User: My target is a SET domain-containing protein-lysine N-methyltransferase from Bacteroidota: MKFSLFNNKPPIIRQPAGLYLSASPIHGLGVFTTLAIKKRTLIEIAPFIQGSAEDYALLSPTMLHDYYFMVADKKAPIAIGLGFSSWYNHSCPANAIYTIHKKKMIIEIKAVRNIEAGEEITINYHGVF
My starting design is a 64-residue minibinder: GPPSTEQFFIPARHLDAMTAAELEELYQEVLQAVEEAREEDREDFEWYAQELLKMIEAARRREQ

A model of the two together, with the target as the first chain:
């Protein structure tokens, strides 16, 4: 099976055009846009899959703890975000927010202000609490 | 505010981009969530909040 992250085929993956990973002045790799994005625009709908308590026990001492989300469910305590969903760096202030739709198993990323072409897309993970 | 069952906590690498002040505030918010979860008998949420405290404490040690 072949597919492209730039929505070139196959039919399962739907990514907004223009997102890319690049070195970030904030931390490691970050998510950037080649296109201007208006406030309230839905930037990404990313699927996630949940891992079991056994998966958590096996993965948490590895570097993979840097890439999964924690979930308040002892039977399925981690979520692996697909697409770019685990790559958006933290910033305060930030230009985007994420929303979890647990029953649909998706993570939505939405702009909270206008974002210019070439700008890094960021989330304030502290402000989620 | 305290974490809810509808939110996922971020991958640990993003804690490294927070300041010490941000980490301290987050720690206190999650600590309060532990106490509230105990009072309300929300066992899975209490477990979750305690795991989050471990992650935050590890990040705080890295920030010194």
């Amino acid at each position: 099976m072949k597919f492209s992250l730039f929505n070139n085929k196959p039919p399962i993956i739907r990514q907004p055009a223009g997102l890319y990973l690049s070195a970030s002045p904030i931390h490691g790799l970050g998510v950037f846009t080649t296109l201007a994005i208006k406030k309230r625009t839905l930037i990404e709908i990313a699927p996630f899959i949940q891992g079991s308590a056994e998966d958590y026990a096996l993965l948490s001492p590895t570097m993979l703890h840097d890439y999964y989300f924690m979930v308040a469910d002892k039977k399925a305590p981690i979520a692996i975000g697909l697409g770019f969903s685990s790559w958006y760096n933290h910033s305060c202030p930030a230009n985007a927010i994420y929303t979890i739709h647990k029953k649909k198993m998706i993570i939505e990323i939405k702009a909270v202000r206008n974002i210019e072409a070439g700008e890094e897309i960021t989330i304030n993970y502290h402000g989620v609490f | 505010g305290p974490p809810s069952t509808e939110q996922f906590f971020i991958p640990a690498r993003h804690l490294d981009a927070m300041t010490a002040a941000e980490l301290e505030e987050l720690y206190q918010e999650v600590l309060q969530a532990v106490e509230e979860a105990r009072e309300e008998d929300r066992e899975d949420f209490e477990w979750y909040a305690q795991e989050l405290l471990k992650m935050i404490e590890a990040a705080r040690r890295r920030e010194q």
Where does it sit?

Model: Binder residues 8–14 run along target residues 65–71 and reach target Ile100 and Tyr125. Binder helix 2 faces target His90, His126 and Phe129, while helix 3 covers target Tyr56 and residues 70–77. All structures and outcomes here are computed predictions, untested by experiment.

User: Binder Pro11, in the strand, touches target residues 66–69 and Ser86. Binder His14, in helix 1, touches target Tyr125 and hydrogen-bonds to Ser86's backbone. Following p.Pro11Tyr + p.His14Leu, how does binding compare with the start?

Model: It is predicted to be worse. Tyr11 loses target Asp66, Leu14 loses the hydrogen bond, and binder Phe8 loses some packing. Proline's rigidity may help position this segment, though the candidate does not isolate it.

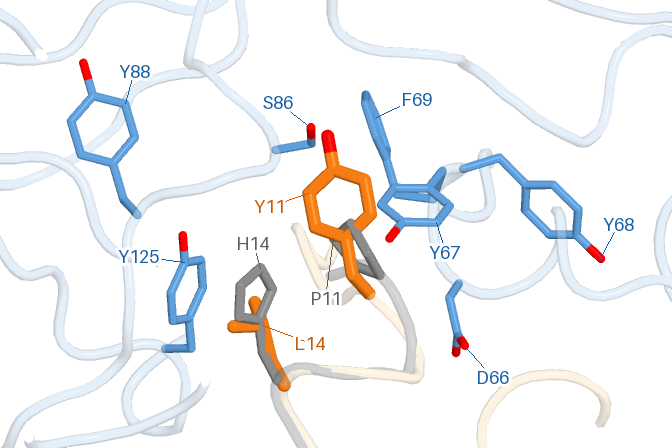
p.Pro11Tyr + p.His14Leu, old side chains gray and new orange, with target residues including Phe69 and Tyr125 in blue. These views use one predicted model apiece and draw its polar contacts as dashes; some don't hold up in repeat predictions, and the text doesn't count them.

User: Does p.His14Ser, replacing that same histidine, raise, lower or preserve binding?

Model: It lowers predicted binding. Ser14 still touches target Tyr125 but makes no bond to Ser86. Serine may be too small to fill the space.

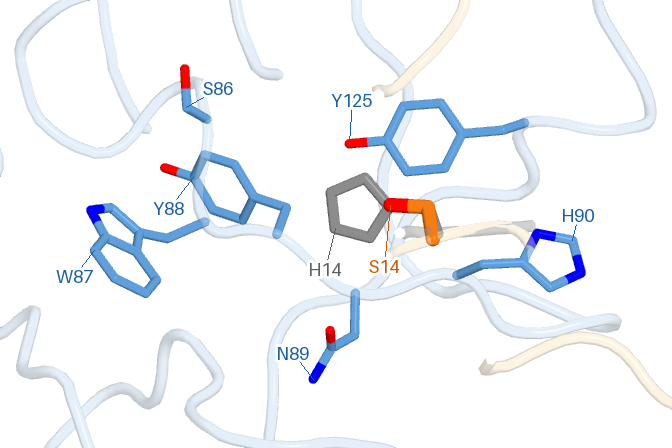
p.His14Ser beside target Ser86 and Tyr125.

User: Binder loop residue Phe8 nestles among target Phe48, Phe69, Val71, Ala79 and Ile100. Is p.Phe8Val favourable?

Model: Unfavourable, in the model. Val8 only grazes target Met70 and Tyr98, probably lacking the reach to fill this hydrophobic pocket.

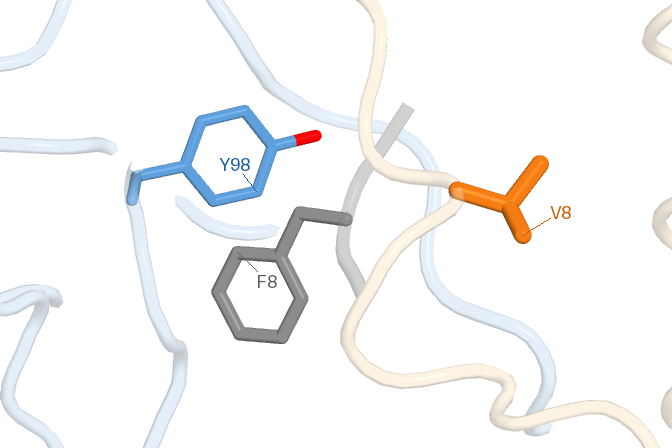
p.Phe8Val near target Tyr98, with the old binder overlaid on the new pose.

User: Returning to the histidine bonded to target Ser86, will p.His14Leu alone strengthen binding?

Model: No, it is predicted to bind about as strongly. Leu14 keeps target Tyr125 without the bond, suggesting that bulk matters more here and that Tyr11 drove the earlier loss. The start remains the running best.

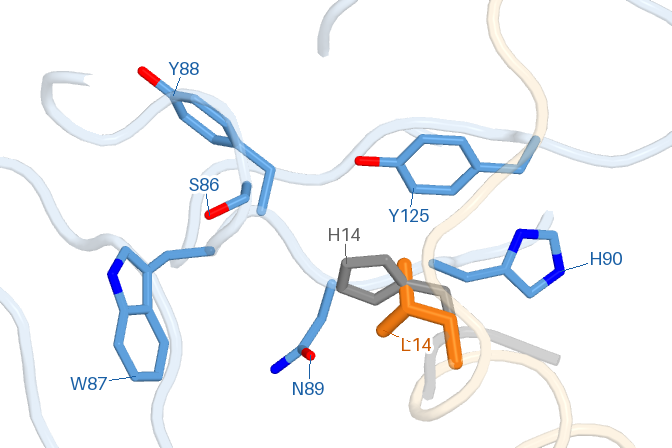
p.His14Leu beside target Ser86 and Tyr125.

User: Binder Thr5 grazes target Ala72, Glu29 touches target Phe129, and Tyr48 covers target residues 70–72. With His14 also changed, how well does p.Thr5Ile + p.His14Phe + p.Glu29Val + p.Tyr48Phe bind?

Model: Less well, by prediction. Phe14 meets target Tyr88, Asn89 and Tyr125, and binder Phe48 keeps tyrosine's partners. Ile5 and Val29 make no lasting contact, and binder Phe8 loses packing. No single edit can be blamed.

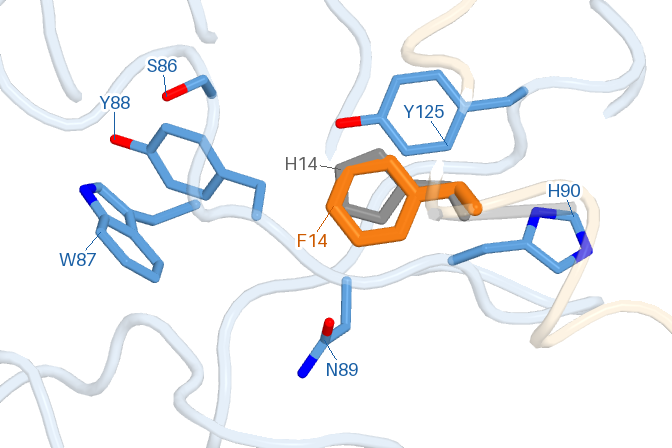
p.His14Phe beside target Tyr88, Asn89 and Tyr125.

User: Binder Gly1 is free, Phe8 fills the pocket, Phe9 pairs backbones with target Met70, and Trp47 touches target Tyr56, Lys74 and Pro77. How does p.Gly1Trp + p.Phe8Ile + p.Phe9Val + p.Trp47Gln compare with the running best?

Model: Predicted binding is far worse, and the binder cannot be placed reliably. Removing three interface aromatics together is a plausible cause.

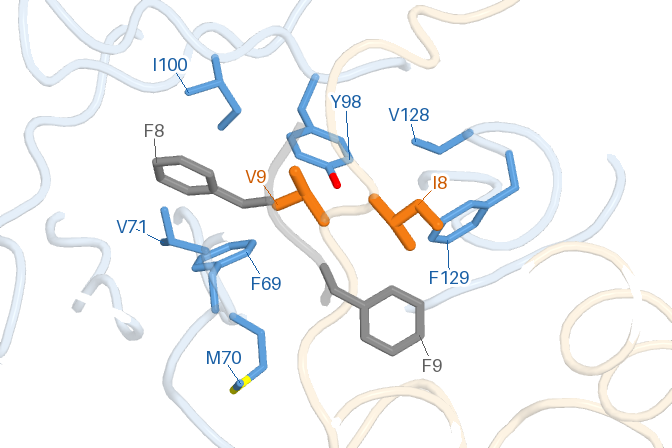
p.Phe8Ile + p.Phe9Val overlaid on the earlier pose, near target Phe69, Met70 and Ile100.

User: Does p.Gly1Ser, at that free terminus, raise, lower or preserve binding?

Model: It preserves predicted binding and is not kept. Ser1 likewise has no stable partner, which probably explains it.

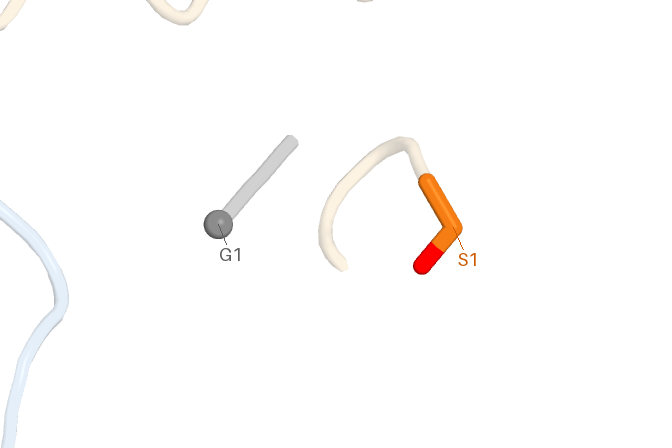
p.Gly1Ser, with the old binder overlaid on the new pose and no target residue nearby.

User: Binder Asp41, Ala49, Gln50 and Glu57, in helix 3, make no lasting target contact. Is p.Asp41Val + p.Ala49Leu + p.Gln50Glu + p.Glu57Asp favourable?

Model: Unfavourable, as modelled. The replacements also stay off the target, while binder Leu52 loses target Met70. The contacts offer no clear explanation.

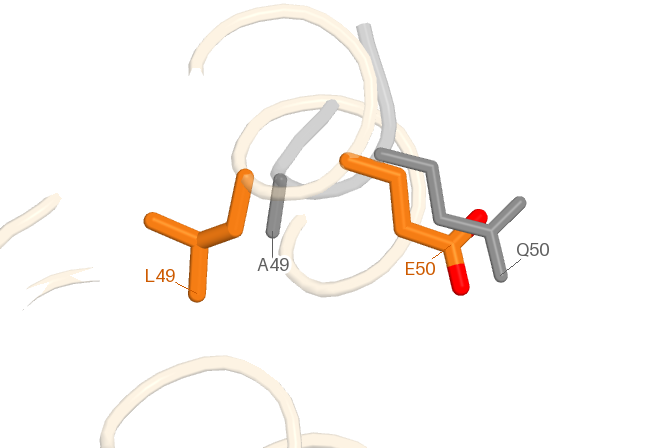
p.Ala49Leu + p.Gln50Glu, with no target residue nearby.

User: Binder Glu22, in helix 2, hydrogen-bonds to target His90. Will p.Glu22Phe let the binder engage more strongly?

Model: Yes, more strongly by prediction, making this the running best. Phe22 rests against target His126, and binder Phe9 and Ile10 gain target Val128. Aromatic packing may be worth more here than a polar bond that competes with water.

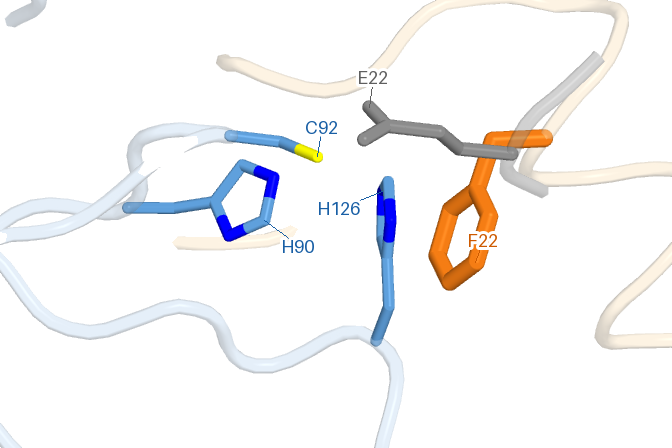
p.Glu22Phe beside target His90 and His126.

User: Binder Val30, in helix 2, touches target Phe129, while binder loop residue Arg38 has no stable target partner. After p.Val30Ala + p.Arg38Gly, how well does it bind?

Model: Far better, the model predicts, and both edits carry forward. Neither new residue holds the target, but the pose shifts. Binder Phe8 gives up target Phe48, Val71 and Ala79, while binder Phe9 gains target Phe48 and Phe69. The benefit seems indirect and cannot be assigned to either edit.

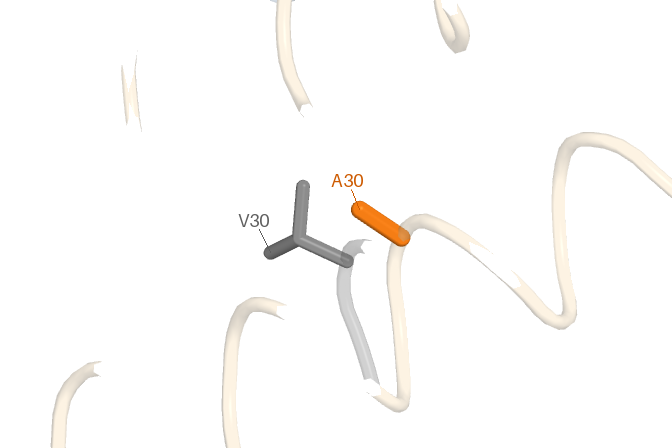
p.Val30Ala, with the old binder overlaid on the new pose and no target residue nearby.

User: Binder Glu6 now touches target Ile100 and Lys102; His14 touches target His90, Tyr125 and Phe129; Phe22 touches target Phe129; and Trp47 touches target Tyr56, Asp73, Lys74 and Pro77. How does p.Glu6Ile + p.His14Asn + p.Phe22Met + p.Trp47Ile compare with the running best?

Model: It is predicted to bind far worse, with no trustworthy placement. Losing three rings and Glu6's hydrogen bond to target Lys102 may weaken several patches at once.

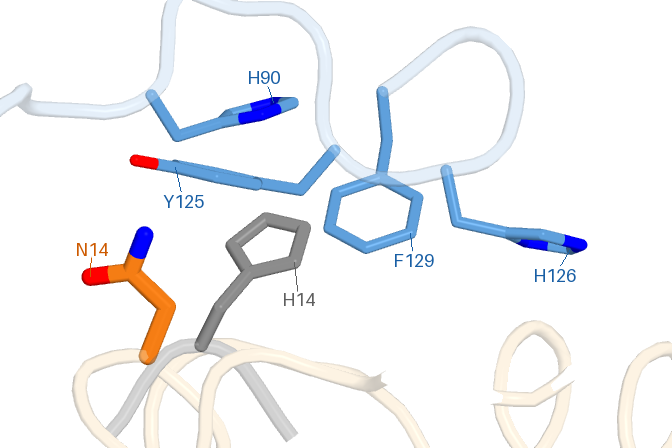
p.His14Asn overlaid on the earlier pose, near target His90, Tyr125 and Phe129.

User: Binder Asp16, in helix 1, hydrogen-bonds to target His65 near the like-charged target Asp66. Does p.Asp16Leu raise, lower or preserve binding?

Model: It preserves modelled binding and is not kept. Leu16 leans on target His65. Relief from repulsion may offset the lost bond.

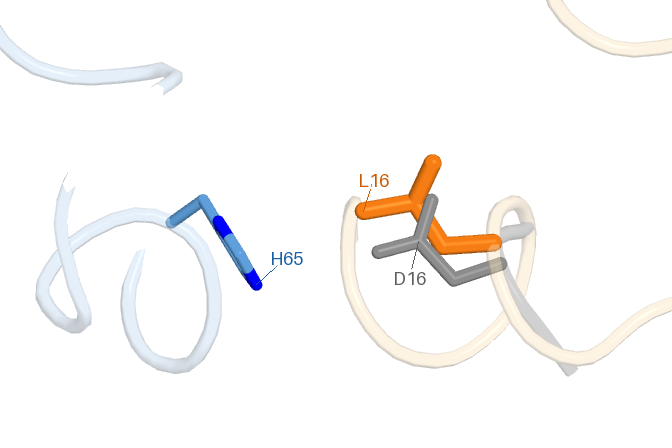
p.Asp16Leu beside target His65.

User: In binder helix 3, Tyr48 touches target Ala72 and Met55 touches target Met70. With Asp16 and Trp47 also changed, is p.Asp16Ser + p.Trp47Phe + p.Tyr48Phe + p.Met55Tyr favourable?

Model: Favourable in the prediction, so all four join the running best. Ser16 removes a negative charge and just brushes target His65. Phe47 retains target Tyr56, Lys74 and Pro77, and binder Phe48 covers target residues 70–72. Tyr55 keeps target Met70 and adds packing and a hydrogen bond with target His65. Broader packing and less repulsion may both contribute.

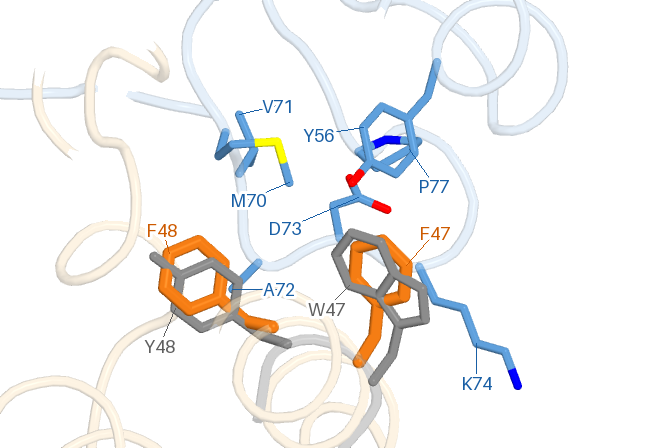
p.Trp47Phe + p.Tyr48Phe beside target Tyr56, Met70, Ala72 and Lys74.

User: Binder Ala12, in helix 1, touches target His65 and pairs backbones with target Tyr68. Will p.Ala12Tyr strengthen binding?

Model: No, predicted binding is far weaker. Tyr12 adds target Tyr56, Phe69 and Met70, even hydrogen-bonding to Tyr56, but binder Phe47 and Glu51 lose their packing against that tyrosine. The large ring probably crowds helix 3.

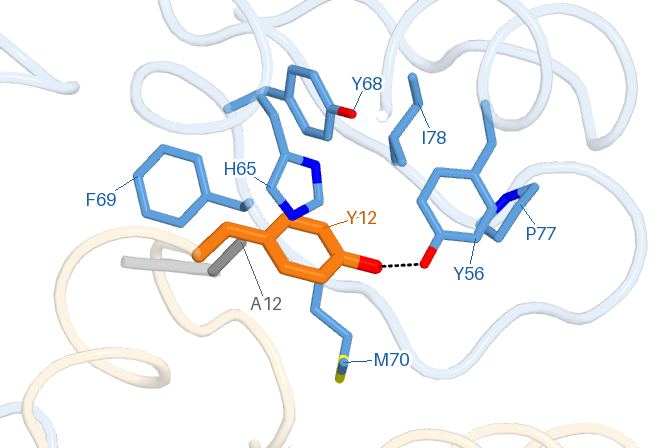
p.Ala12Tyr among target Tyr56, His65, Tyr68 and Met70.

User: Binder Phe8 and Ile10 pair backbones with target Ala72 and Met70, respectively. Binder Arg13 touches target Asp66 and bonds to Tyr88's backbone, and binder Leu26 touches target His126. After p.Phe8Asp + p.Ile10Glu + p.Arg13Val + p.Leu26His, how well does it bind?

Model: Far less well, by prediction, and no dependable pose emerges. Burying two new acids may be costly, though the edits are not separated.

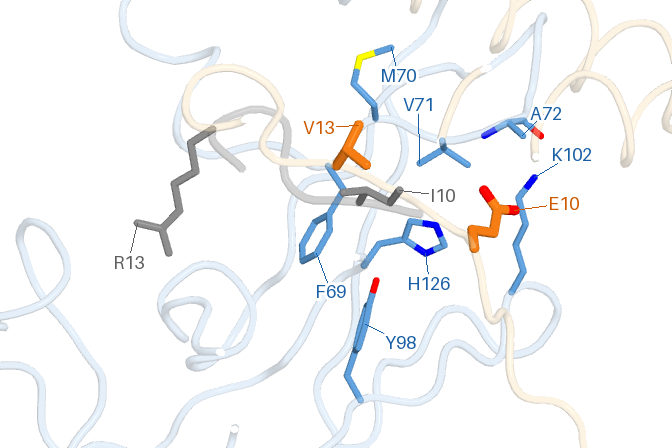
p.Ile10Glu + p.Arg13Val overlaid on the earlier pose, with target Met70, Ala72 and His126.

User: With binder Ala12 against target Tyr68 and Arg13 against target Asp66, how does p.Ala12Leu + p.Arg13Tyr compare with the running best?

Model: Computed binding is far worse. Leu12 adds target Met70, while Tyr13 trades target Asp66 and Tyr88 for His27. Crowding at position 12 may compound the loss of arginine.

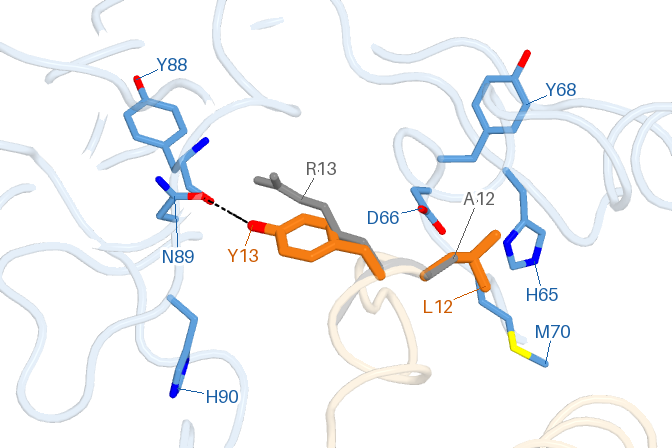
p.Ala12Leu + p.Arg13Tyr near target Asp66, Tyr68 and Tyr88.

User: Does p.Arg13Tyr alone, replacing that arginine, raise, lower or preserve binding?

Model: It lowers predicted binding, though less than the pair, suggesting Leu12 adds a penalty. Tyr13 touches target His27 and Asp66 and keeps a bond to Tyr88, but binder Tyr55 loses its bond to target His65. A positive charge may suit the acidic Asp66 better.

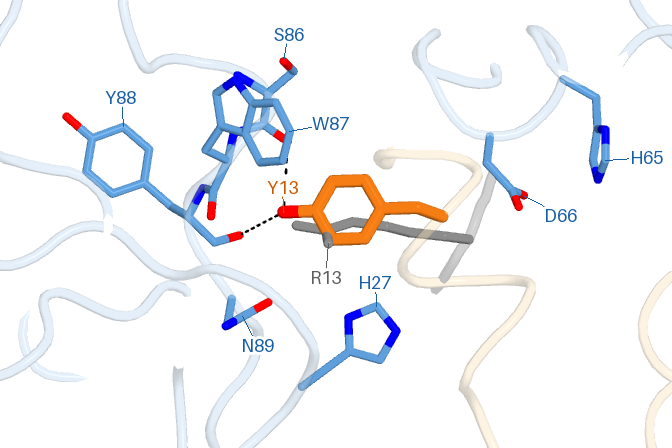
p.Arg13Tyr beside target His27, Asp66 and Tyr88.

User: Binder Leu26, in helix 2, rests on target His126. Is p.Leu26Phe favourable?

Model: It looks neutral in the model and is not kept. Phe26 has no lasting target contact, while binder Ile10 gains target Tyr125, perhaps compensating.

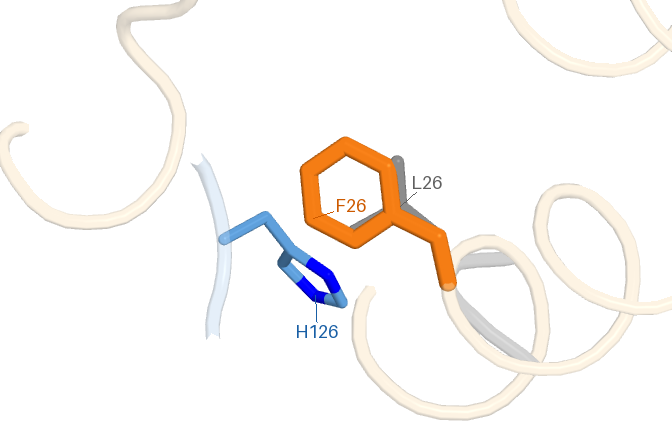
p.Leu26Phe near target His126.

User: Which design is best overall, and what does this target want?

Model: The best carries p.Asp16Ser + p.Glu22Phe + p.Val30Ala + p.Arg38Gly + p.Trp47Phe + p.Tyr48Phe + p.Met55Tyr. It has a confidently modelled interface and is predicted to bind far better than the start: GPPSTEQFFIPARHLSAMTAAFLEELYQEALQAVEEAGEEDREDFEFFAQELLKYIEAARRREQ

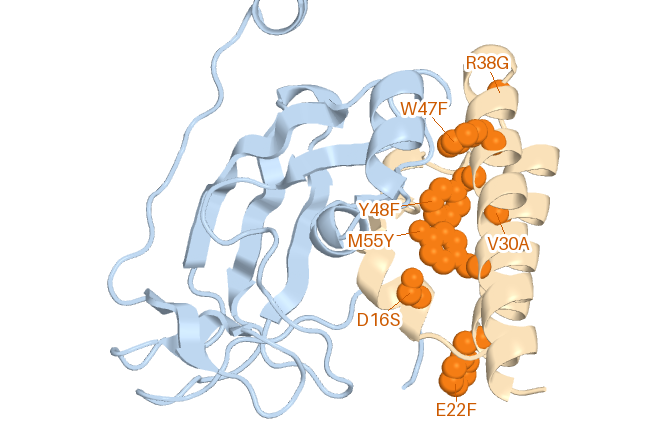
The final complex, target pale blue and binder pale orange, with side chains that differ from the start as orange spheres.

The predictions favor a phenylalanine in the pocket formed by target Phe48, Phe69, Val71, Ala79 and Ile100, supplied finally by binder Phe9. Around it, binder residues 8, 10 and 12 pair backbones with target Ala72, Met70 and Tyr68. They also favor a small binder residue at 12, arginine at 13, some bulk at 14 and phenylalanine at 22.

Ala30 and Gly38 are favored as a pair. Ser16 is favored together with the aromatics at binder positions 47, 48 and 55, which cover target Tyr56, His65 and Met70. The predictions argue against shrinking the pocket residue, enlarging Ala12 even when that adds contacts, or stripping several interface rings at once.